The target is peptide-methionine (R)-S-oxide reductase, a eukaryotic protein: MASGGSSKQRSEEEWRAILSPEQFRILRQKGTELPGTGEYNKFKADGVYNCAGCGTPLYKSDTKFDSGCGWPAFFEGLPGAINRTPDPDGRRVEITCAACGGHLGHVFKGEGFKTPTDERHCVNSVSIKFTPAS
The binder is a nanobody, numbered sequentially along the chain, and its starting sequence is: QVQLQESGGGLVQAGGSLRLSCAASGTTIRGDMMGWYRQAPGKQREWVAGISYDDRTSYADFVKGRFTISRDNAKNTVFLQMNSLKPEDTAVYYCNRLAGLGPEGGDPWGKGTQVTVSS

In silico complex, binder last:
């Protein structure tokens, strides 16, 4: 049975069993990694960035750009992969994996980067895992 | 309402030093990640240094051992010690805390403090 009802949602206990403590803190508890330390902050390679929690593809490498913010930045997610939710204070818009709800970071608009979308998905490296093109 | 006030900037000759301060009000910084950013004329704001709630630190490559971030939770203040300054370090420097819900700070940016390094 591989269809439909299979949820990428899990209980908190199930997530703690499969995620590292840092992955849990960021993906499930909406934590933030220290800027400049993330594996993918300056990483460049052809491939796909997947949700580190559930494996769902989130970003193609050709949407990654250097924003200077201290975290990986993408100007566009894969279709249907990213949910957006305004923060309770209304100042920022959270982005999450649409399949499992894992916290990715925040999206910003209108900052004047030379990108096709004028958006910056500012994403914790711990929230994503790279798969090379081959 | 959270307010962050940067100070300590000024004019300095290349090779000199400055110590920037960031005083927070309307919140405590204990338990927060804090960062320093800079913006040169005509450029995008860029991250310079960060400090976690447990005092782990990180730095942009272009500062390469010249800058040190620190904080004093009792004074509710973050510092940036800037040594061996270069003309390319000329910028307005800003601090921000990384409040709760993402990889970048959620607070309004302050006015910053101007650092000008003459050649």
């Amino acid at each position: 049975m591989a269809s439909g009802g299979s949820s990428k949602q899990r209980s908190e206990e199930e997530w703690r069993a499969i995620l590292s403590p840092e992955q849990f803190r960021i993906l499930r508890q909406k934590g933030t990694e220290l800027p400049g330390t993330g594996e993918y902050n300056k990483f460049k390679a052809d491939g796909v960035y997947n949700c580190a929690g559930c494996g769902t593809p989130l970003y193609k490498s050709d949407t990654k750009f250097d924003s200077g913010c201290g975290w990986p930045a993408f100007f566009e997610g894969l279709p249907g992969a990213i949910n957006r939710t305004p923060d309770p204070d209304g100042r920022r818009v959270e982005i999450t994996c649409a399949a499992c709800g894992g916290h990715l970071g925040h999206v910003f608009k209108g900052e004047g980067f030379k990108t096709p979308t004028d958006e910056r998905h500012c994403v914790n490296s711990v929230s994503i895992k790279f798969t090379p093109a081959s | 309402q959270v307010q962050l006030q940067e100070s300590g900037g000024g004019l300095v000759q290349a090779g000199g030093s400055l110590r920037l301060s960031c005083a927070a009000s309307g919140t405590t910084i204990r338990g927060d990640m804090m960062g320093w950013y800079r913006q040169a004329p005509g450029k995008q704001r860029e991250w310079v240094a960060g400090i976690s709630y447990d005092d782990r630190t990180s730095y942009a490559d272009f500062v390469k051992g010249r800058f040190t971030i620190s904080r004093d939770n009792a004074k509710n203040t973050v510092f940036l010690q800037m040594n061996s300054l270069k003309p390319e370090d000329t910028a307005v420097y800003y601090c921000n805390r990384l409040a709760g819900l993402g990889p970048e700070g959620g607070d309004p940016w302050g006015k910053g403090t101007q650092v000008t390094v003459s050649s």
Both the structures and the changes in binding described here are computed; none has been measured.

The first variant carries D55G + E104R + G105A, and its predicted binding is weaker than that of the starting design, which remains the running best. Asp55, in CDR2, has no steady contact with the target, and Gly105, in CDR3, only grazes target Arg92. Glu104, also in CDR3, does more: it lies against Phe108 and forms a salt bridge with Arg120, although it also sits near the like-charged Glu111. The model does not settle on a reliable placement for the variant, so its new contacts cannot be read. A plausible reason for the drop is charge, since Arg104 would bring a positive group towards Arg120 where a negative one had been.

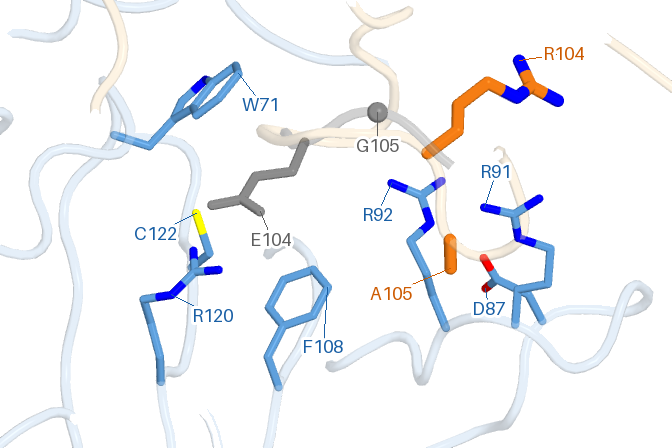
E104R and G105A laid onto the earlier pose, with old side chains gray, new ones orange, and target residues, including Arg92, Phe108 and Arg120, blue. These views use one predicted model apiece and draw its polar contacts as dashes; only those that persist from model to model count as bonds in the text.

Next comes T57S + L101R + G102Y, which is inferior by the score, so the starting design is kept again. Thr57 in CDR2 makes slight contact with target Leu34. In CDR3, Leu101 lightly meets Arg92 and His106, while Gly102 has no lasting contact. The variant's placement is again uncertain. Arg101 would put a positive charge near target Arg92, which may be part of the problem, but the three mutations arrive together and their effects cannot be separated.

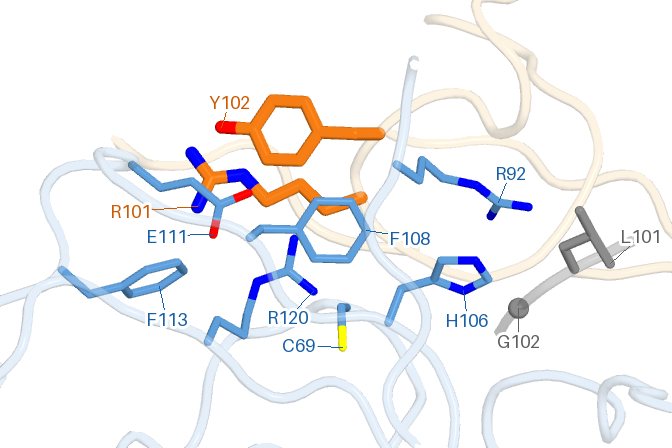
L101R and G102Y laid onto the earlier pose, near target Arg92, His106, Phe108 and Arg120.

The variant G102N + G106S + D107F stays within CDR3. It is predicted to bind much more weakly, and the running best does not change. Before the mutations, the backbone of Gly106 hydrogen-bonds to target Arg91, and Asp107 comes close to the same arginine. No trustworthy pose shows what replaces these contacts. Phe107 has no negative charge to offer Arg91, which may contribute to the large loss.

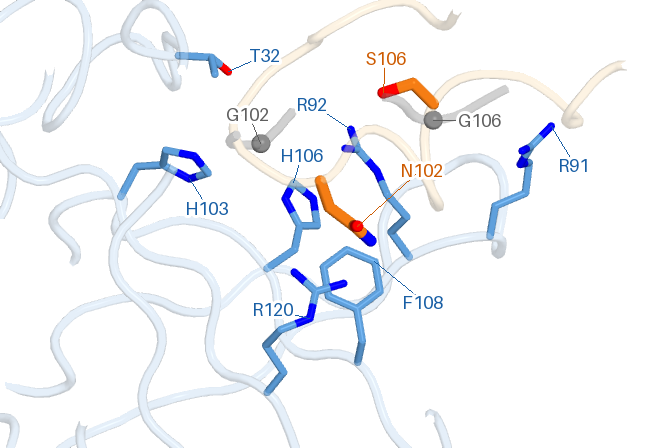
G102N and G106S laid onto the earlier pose, with target Arg91, Arg92, Phe108 and Arg120 among the residues drawn.

M33Y + L101S + E104D comes out far ahead in the prediction and becomes the running best. In CDR1, Met33 had rested on target Glu33 and Leu34; Tyr33 keeps both contacts, adds Thr32 and hydrogen-bonds to Arg25. In CDR3, Ser101 exchanges leucine's light contacts for packing against Trp71, Cys122 and Val123, and its side chain hydrogen-bonds to the backbone of Cys122. Asp104 keeps the contact with Phe108 and the salt bridge with Arg120, but is no longer close to Glu111. The shorter acid may therefore keep the useful charge pairing with less repulsion. How much each mutation contributes is not isolated.

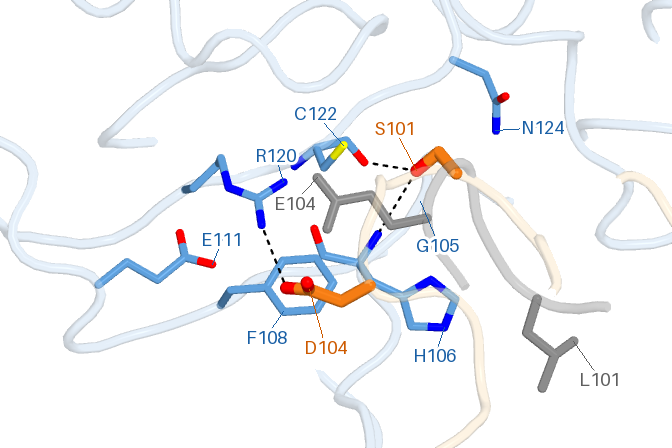
L101S and E104D, with the old binder laid onto the new pose, near target Phe108, Glu111, Arg120 and Cys122.

Starting from that design, Y33M + T57I + A99P is computed to be far less favorable, and it is set aside. Met33 lies against target Leu34 and Trp71 but gives up the hydrogen bond to Arg25. Ile57 still only brushes Leu34. In CDR3, the backbone of Ala99 had hydrogen-bonded to Arg92, whereas Pro99 merely grazes that residue. Elsewhere, framework Gln44 loses its bond to the backbone of Glu111, and Asp104 loses its packing on Phe108. The result fits this loss of several polar links, though no single mutation can be blamed.

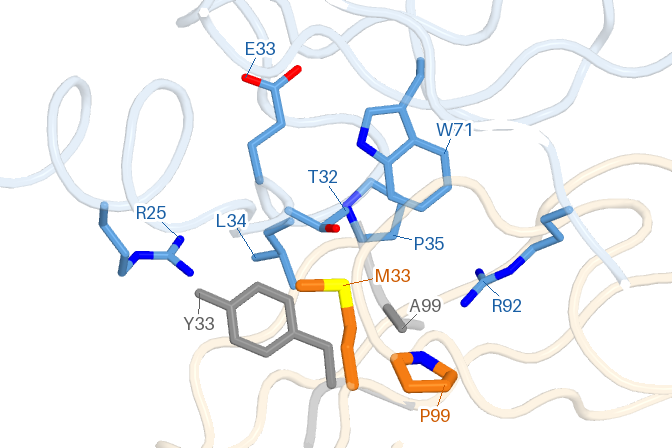
Y33M and A99P beside target Arg25, Leu34, Pro35, Trp71 and Arg92.

With T57I + A99P + S101G, Tyr33 is left in place. Predicted binding is again far weaker, and the running best stands. The contacts at stake are the backbone hydrogen bond from Ala99 to target Arg92 and Ser101's packing and hydrogen bond at Cys122. The model gives no dependable view of the variant. Glycine has no side chain with which to replace serine's hydrogen bond, but whether that loss drives the result cannot be told from this combination.

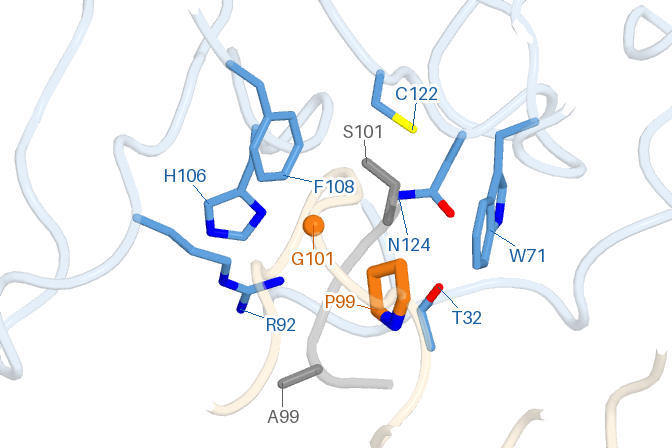
A99P and S101G laid onto the earlier pose, with target Thr32, Trp71, Arg92 and Cys122 among the residues drawn.

The variant G50L + S101W + G102I puts larger side chains at three positions. It falls far behind in the prediction and is not carried forward. Gly50, in CDR2, lightly touches target Leu34 and Pro35; Gly102 does the same with Trp71, Arg120 and Cys122; and Ser101 packs closely between them in sequence, against Trp71, Cys122 and Val123. The new arrangement is not resolved with confidence. Crowding is a reasonable inference, because all three replacements add bulk where the existing residues are small.

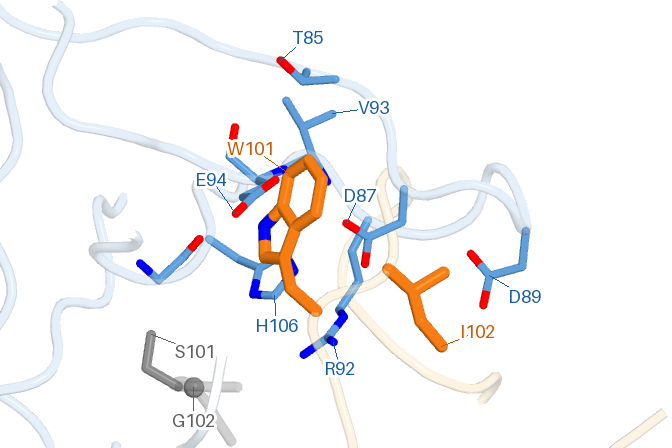
S101W and G102I laid onto the earlier pose, with target Arg92, Val93, Gly105 and His106 among the residues drawn.

Y33E + S101R + G102D introduces three charged side chains, and by the score it is greatly inferior to the running best, which is retained. Tyr33 had hydrogen-bonded to target Arg25 and rested on Thr32, Glu33 and Leu34, while Ser101 had bonded to the backbone of Cys122. No reliable pose replaces that picture. Glu33 on the binder would give up the aromatic ring and bring a negative charge near the target's own Glu33, a likely handicap. The shared change leaves the contributions of Arg101 and Asp102 open.

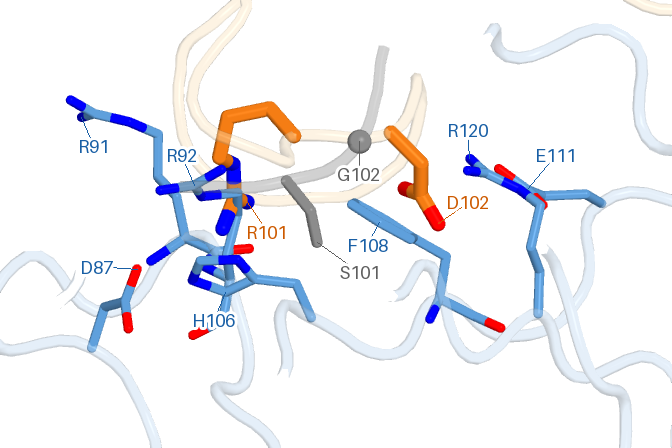
S101R and G102D laid onto the earlier pose, near target Arg91, Arg92, Glu111 and Arg120.

Y33M + A99P + S101G brings back three mutations already seen, now together and without T57I. This variant is predicted to bind more tightly, and it replaces the running best. Met33 loses the bond to target Arg25 but packs against Thr32, Leu34, Pro35 and Trp71. Pro99 reaches Thr32, Trp71, Phe108 and Cys122, while its backbone keeps the hydrogen bond to Arg92. Gly101 gives up serine's contacts and only skims Phe108, Glu111 and Arg120. The nanobody also changes position, and the side chain of Gln44 now bonds to the backbone of Asp66. The broader nonpolar contact around Pro99 probably helps, but the gain belongs to the combination. The absence of T57I may matter too, though no variant tests it alone.

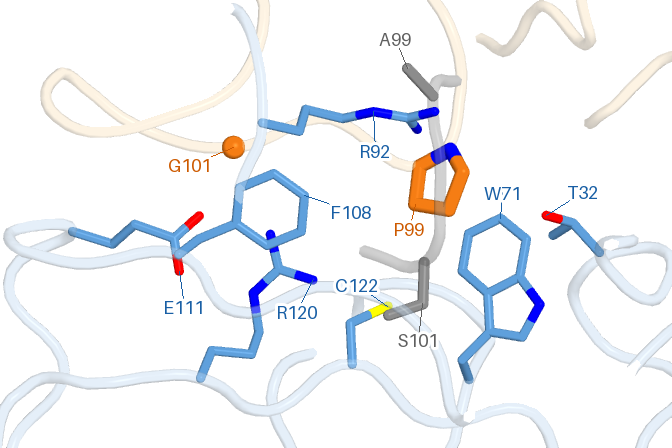
A99P and S101G, with the old binder laid onto the new pose, near target Thr32, Trp71, Arg92, Phe108 and Cys122.

On this new background, G50A + L98F + P103R is computed to be far less favorable and goes no further. Yet several local contacts look sound. Ala50 packs against target Pro35; Phe98 covers Pro35 as well as Trp71, and its backbone hydrogen-bonds to Arg92; Arg103 stays against Gly110 and bonds to its backbone. Against this, Pro99 loses its contact with Thr32 and its backbone bond to Arg92, and Gln44 loses its bond to Asp66. These losses point in the right direction, but the contacts alone do not explain so large a drop.

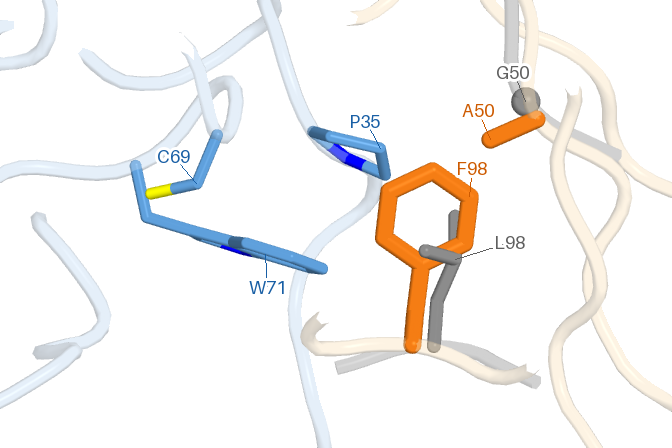
G50A and L98F beside target Pro35, Cys69 and Trp71.

P99E + G101L + D104R changes three CDR3 positions, and its predicted binding is much weaker; the running best is unchanged. Glu99 keeps the backbone hydrogen bond to target Arg92 but loses proline's packing against Thr32, Trp71, Phe108 and Cys122. Leu101 gains contact with Thr32, Trp71 and Cys122. Arg104 lies against Glu111, but the backbone-to-backbone hydrogen bond that Asp104 had made with Lys109 is gone. The binder moves, and Met33 no longer meets Trp71. A charged side chain is probably a poor substitute for proline in this largely nonpolar contact, although the other two mutations may share the cost.

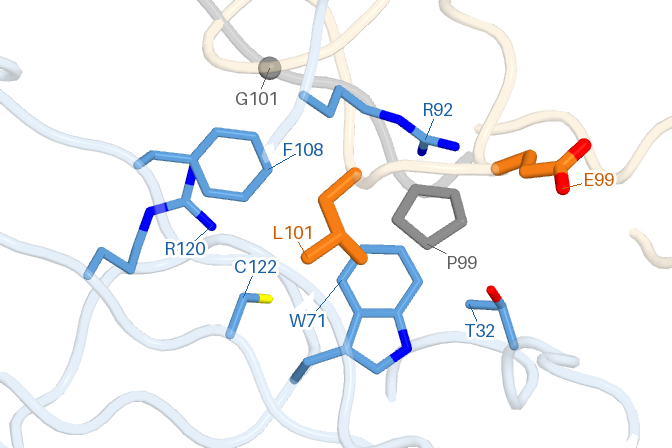
P99E and G101L, with the old binder laid onto the new pose, near target Thr32, Trp71, Arg92 and Cys122.

Next, M33D + R56K + L98M comes out far behind in the prediction, leaving the running best in place. Met33 had packed against target Thr32, Leu34, Pro35 and Trp71, and Leu98 had also rested on Trp71. Arg56, in CDR2, sits near the like-charged Arg25, and lysine would keep that positive charge. The variant's own contacts are too uncertain to interpret. Asp33 is small and charged where methionine offered a long nonpolar surface, a plausible source of the loss.

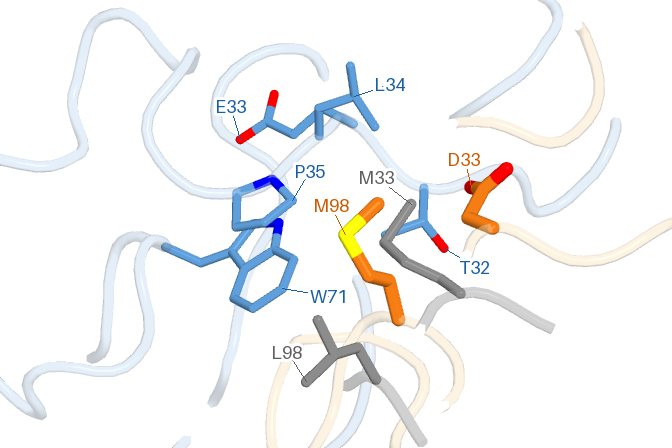
M33D and L98M beside target Thr32, Glu33, Leu34, Pro35 and Trp71.

The variant S58Y + P99F + D104E is likewise much inferior by the score, and it is not adopted. Ser58, in CDR2, rests on target Leu34 and its side chain hydrogen-bonds to the backbone of Pro35. Pro99 packs among Thr32, Trp71, Phe108 and Cys122, and Asp104 pairs with Lys109 through the backbone. No firm pose emerges for the replacements. Each is larger than the residue it replaces, so poor fit is a fair inference, but which position suffers most is unknown.

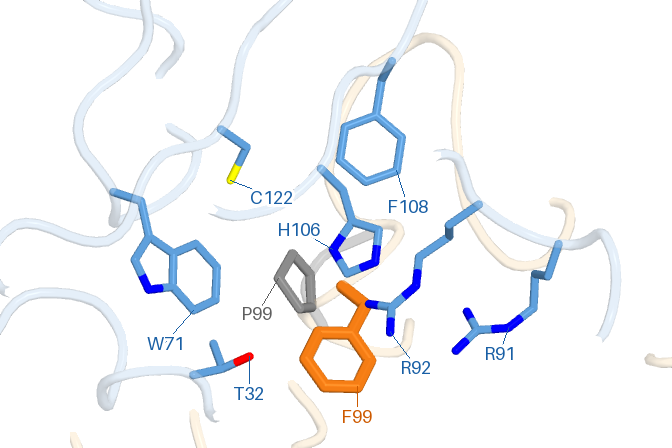
P99F laid onto the earlier pose, near target Thr32, Trp71, Arg92, Phe108 and Cys122.

S58T + G101N + D107Q makes gentler substitutions, yet it is predicted to bind far more weakly, and the running best holds. Thr58 keeps serine's contact with target Leu34 and its bond to the backbone of Pro35, and adds contact with Thr37. Asn101 makes only light contacts. At position 107, the salt bridge between Asp107 and Arg91 disappears, and Gln107 just touches that arginine. Losing this charge pairing is the clearest local cost, since glutamine is neutral. Gly100's backbone bond to Arg120 and Gln44's bond to Asp66 are lost as well.

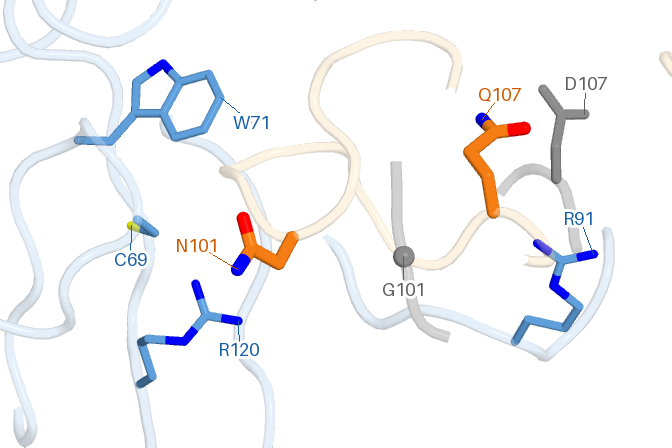
G101N and D107Q, with the old binder laid onto the new pose, near target Cys69, Trp71, Arg91 and Arg120.

In S52L + S58W + D107W, three polar residues become large and nonpolar or aromatic. The variant is computed to be far less favorable and is dropped. Ser52 only grazes target Leu34, whereas Ser58 packs there and bonds to the backbone of Pro35, and Asp107 holds the salt bridge with Arg91. The modelled placement is not dependable enough to show new contacts. Tryptophan cannot supply the negative charge that pairs with Arg91, which may account for part of the loss.

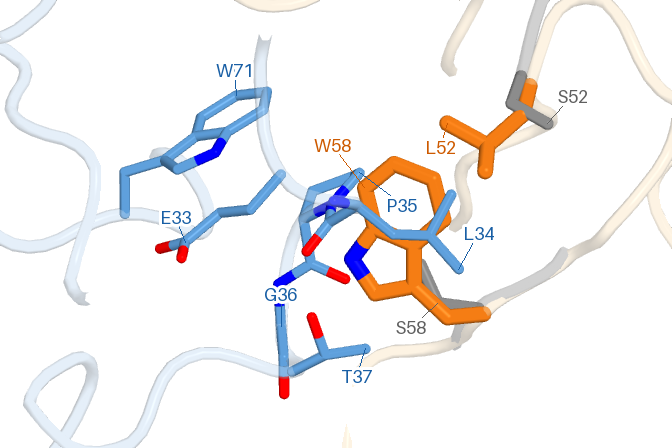
S52L and S58W laid onto the earlier pose, with target Leu34, Pro35, Thr37 and Trp71 among the residues drawn.

Finally, R56Y + G100S + G106D has much weaker predicted binding than the running best and does not replace it. Arg56 lies near target Arg25, so removing its charge might have seemed helpful. The two glycines, however, meet the target through their backbones: Gly100 hydrogen-bonds to Arg120, and Gly106 pairs with the backbone of Arg91. Without a reliable pose, the fate of these bonds is unclear. Added side chains may interfere with such close backbone contacts.

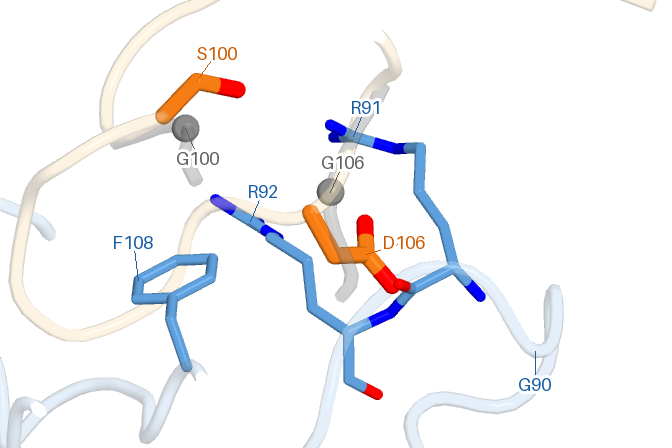
G100S and G106D laid onto the earlier pose, near target Gly90, Arg91, Arg92 and Phe108.

The overall best is therefore the variant that brought in Y33M + A99P + S101G. Relative to the starting design it carries A99P + L101G + E104D, with Met33 restored, and its predicted binding is far stronger. Its modelled interface is held with moderate confidence. The sequence is: QVQLQESGGGLVQAGGSLRLSCAASGTTIRGDMMGWYRQAPGKQREWVAGISYDDRTSYADFVKGRFTISRDNAKNTVFLQMNSLKPEDTAVYYCNRLPGGGPDGGDPWGKGTQVTVSS

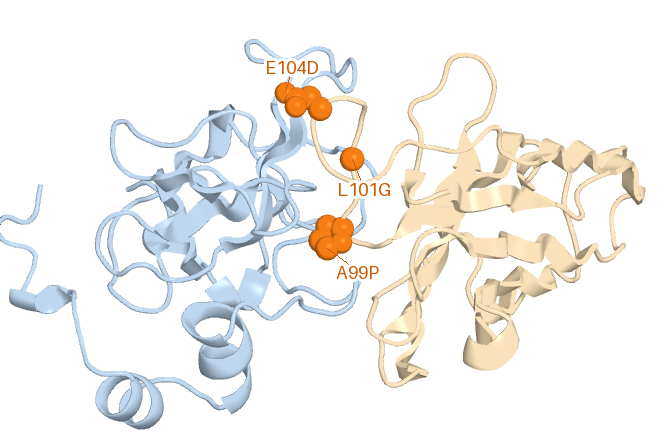
The whole final complex, with the target pale blue, the binder pale orange, and the side chains that differ from the start shown as orange spheres.

What the predictions favor is a binder that covers the target's nonpolar surface around Leu34, Pro35 and Trp71 while matching the charges around it. Position 33 suits a sizeable side chain, either Tyr or Met; both variants with an acid there do poorly. Position 99 can use proline's compact nonpolar surface, but only in the right company: A99P fails in two combinations and succeeds in a third. Glu and Phe there both appear in losing variants.

At position 101, small residues serve best, with Ser and then Gly in the successive leading designs. Arg, Trp, Asn and a return to Leu all accompany losses, though never alone. Position 104 favors Asp, which appears in both improved designs; Arg and the longer Glu do worse in combination. Asp107 deserves to be kept for its salt bridge with target Arg91, since Phe, Gln and Trp all coincide with large drops.

Gly100 and Gly106 are best left as glycine, because their backbones bond to the target and every variant that adds a side chain at either one is unfavorable. Ser58 also merits keeping for its bond to the backbone of Pro35, although Thr preserves that bond and its own effect remains unresolved. Framework Trp47, which rests on Pro35, Gly36, Cys69 and Gly70, and Gln44 are never mutated, so their importance is inferred from contacts alone. Above all, the predictions advise against placing positive charge near the target's arginines, bulk where small residues fit closely, or acids on its nonpolar surface.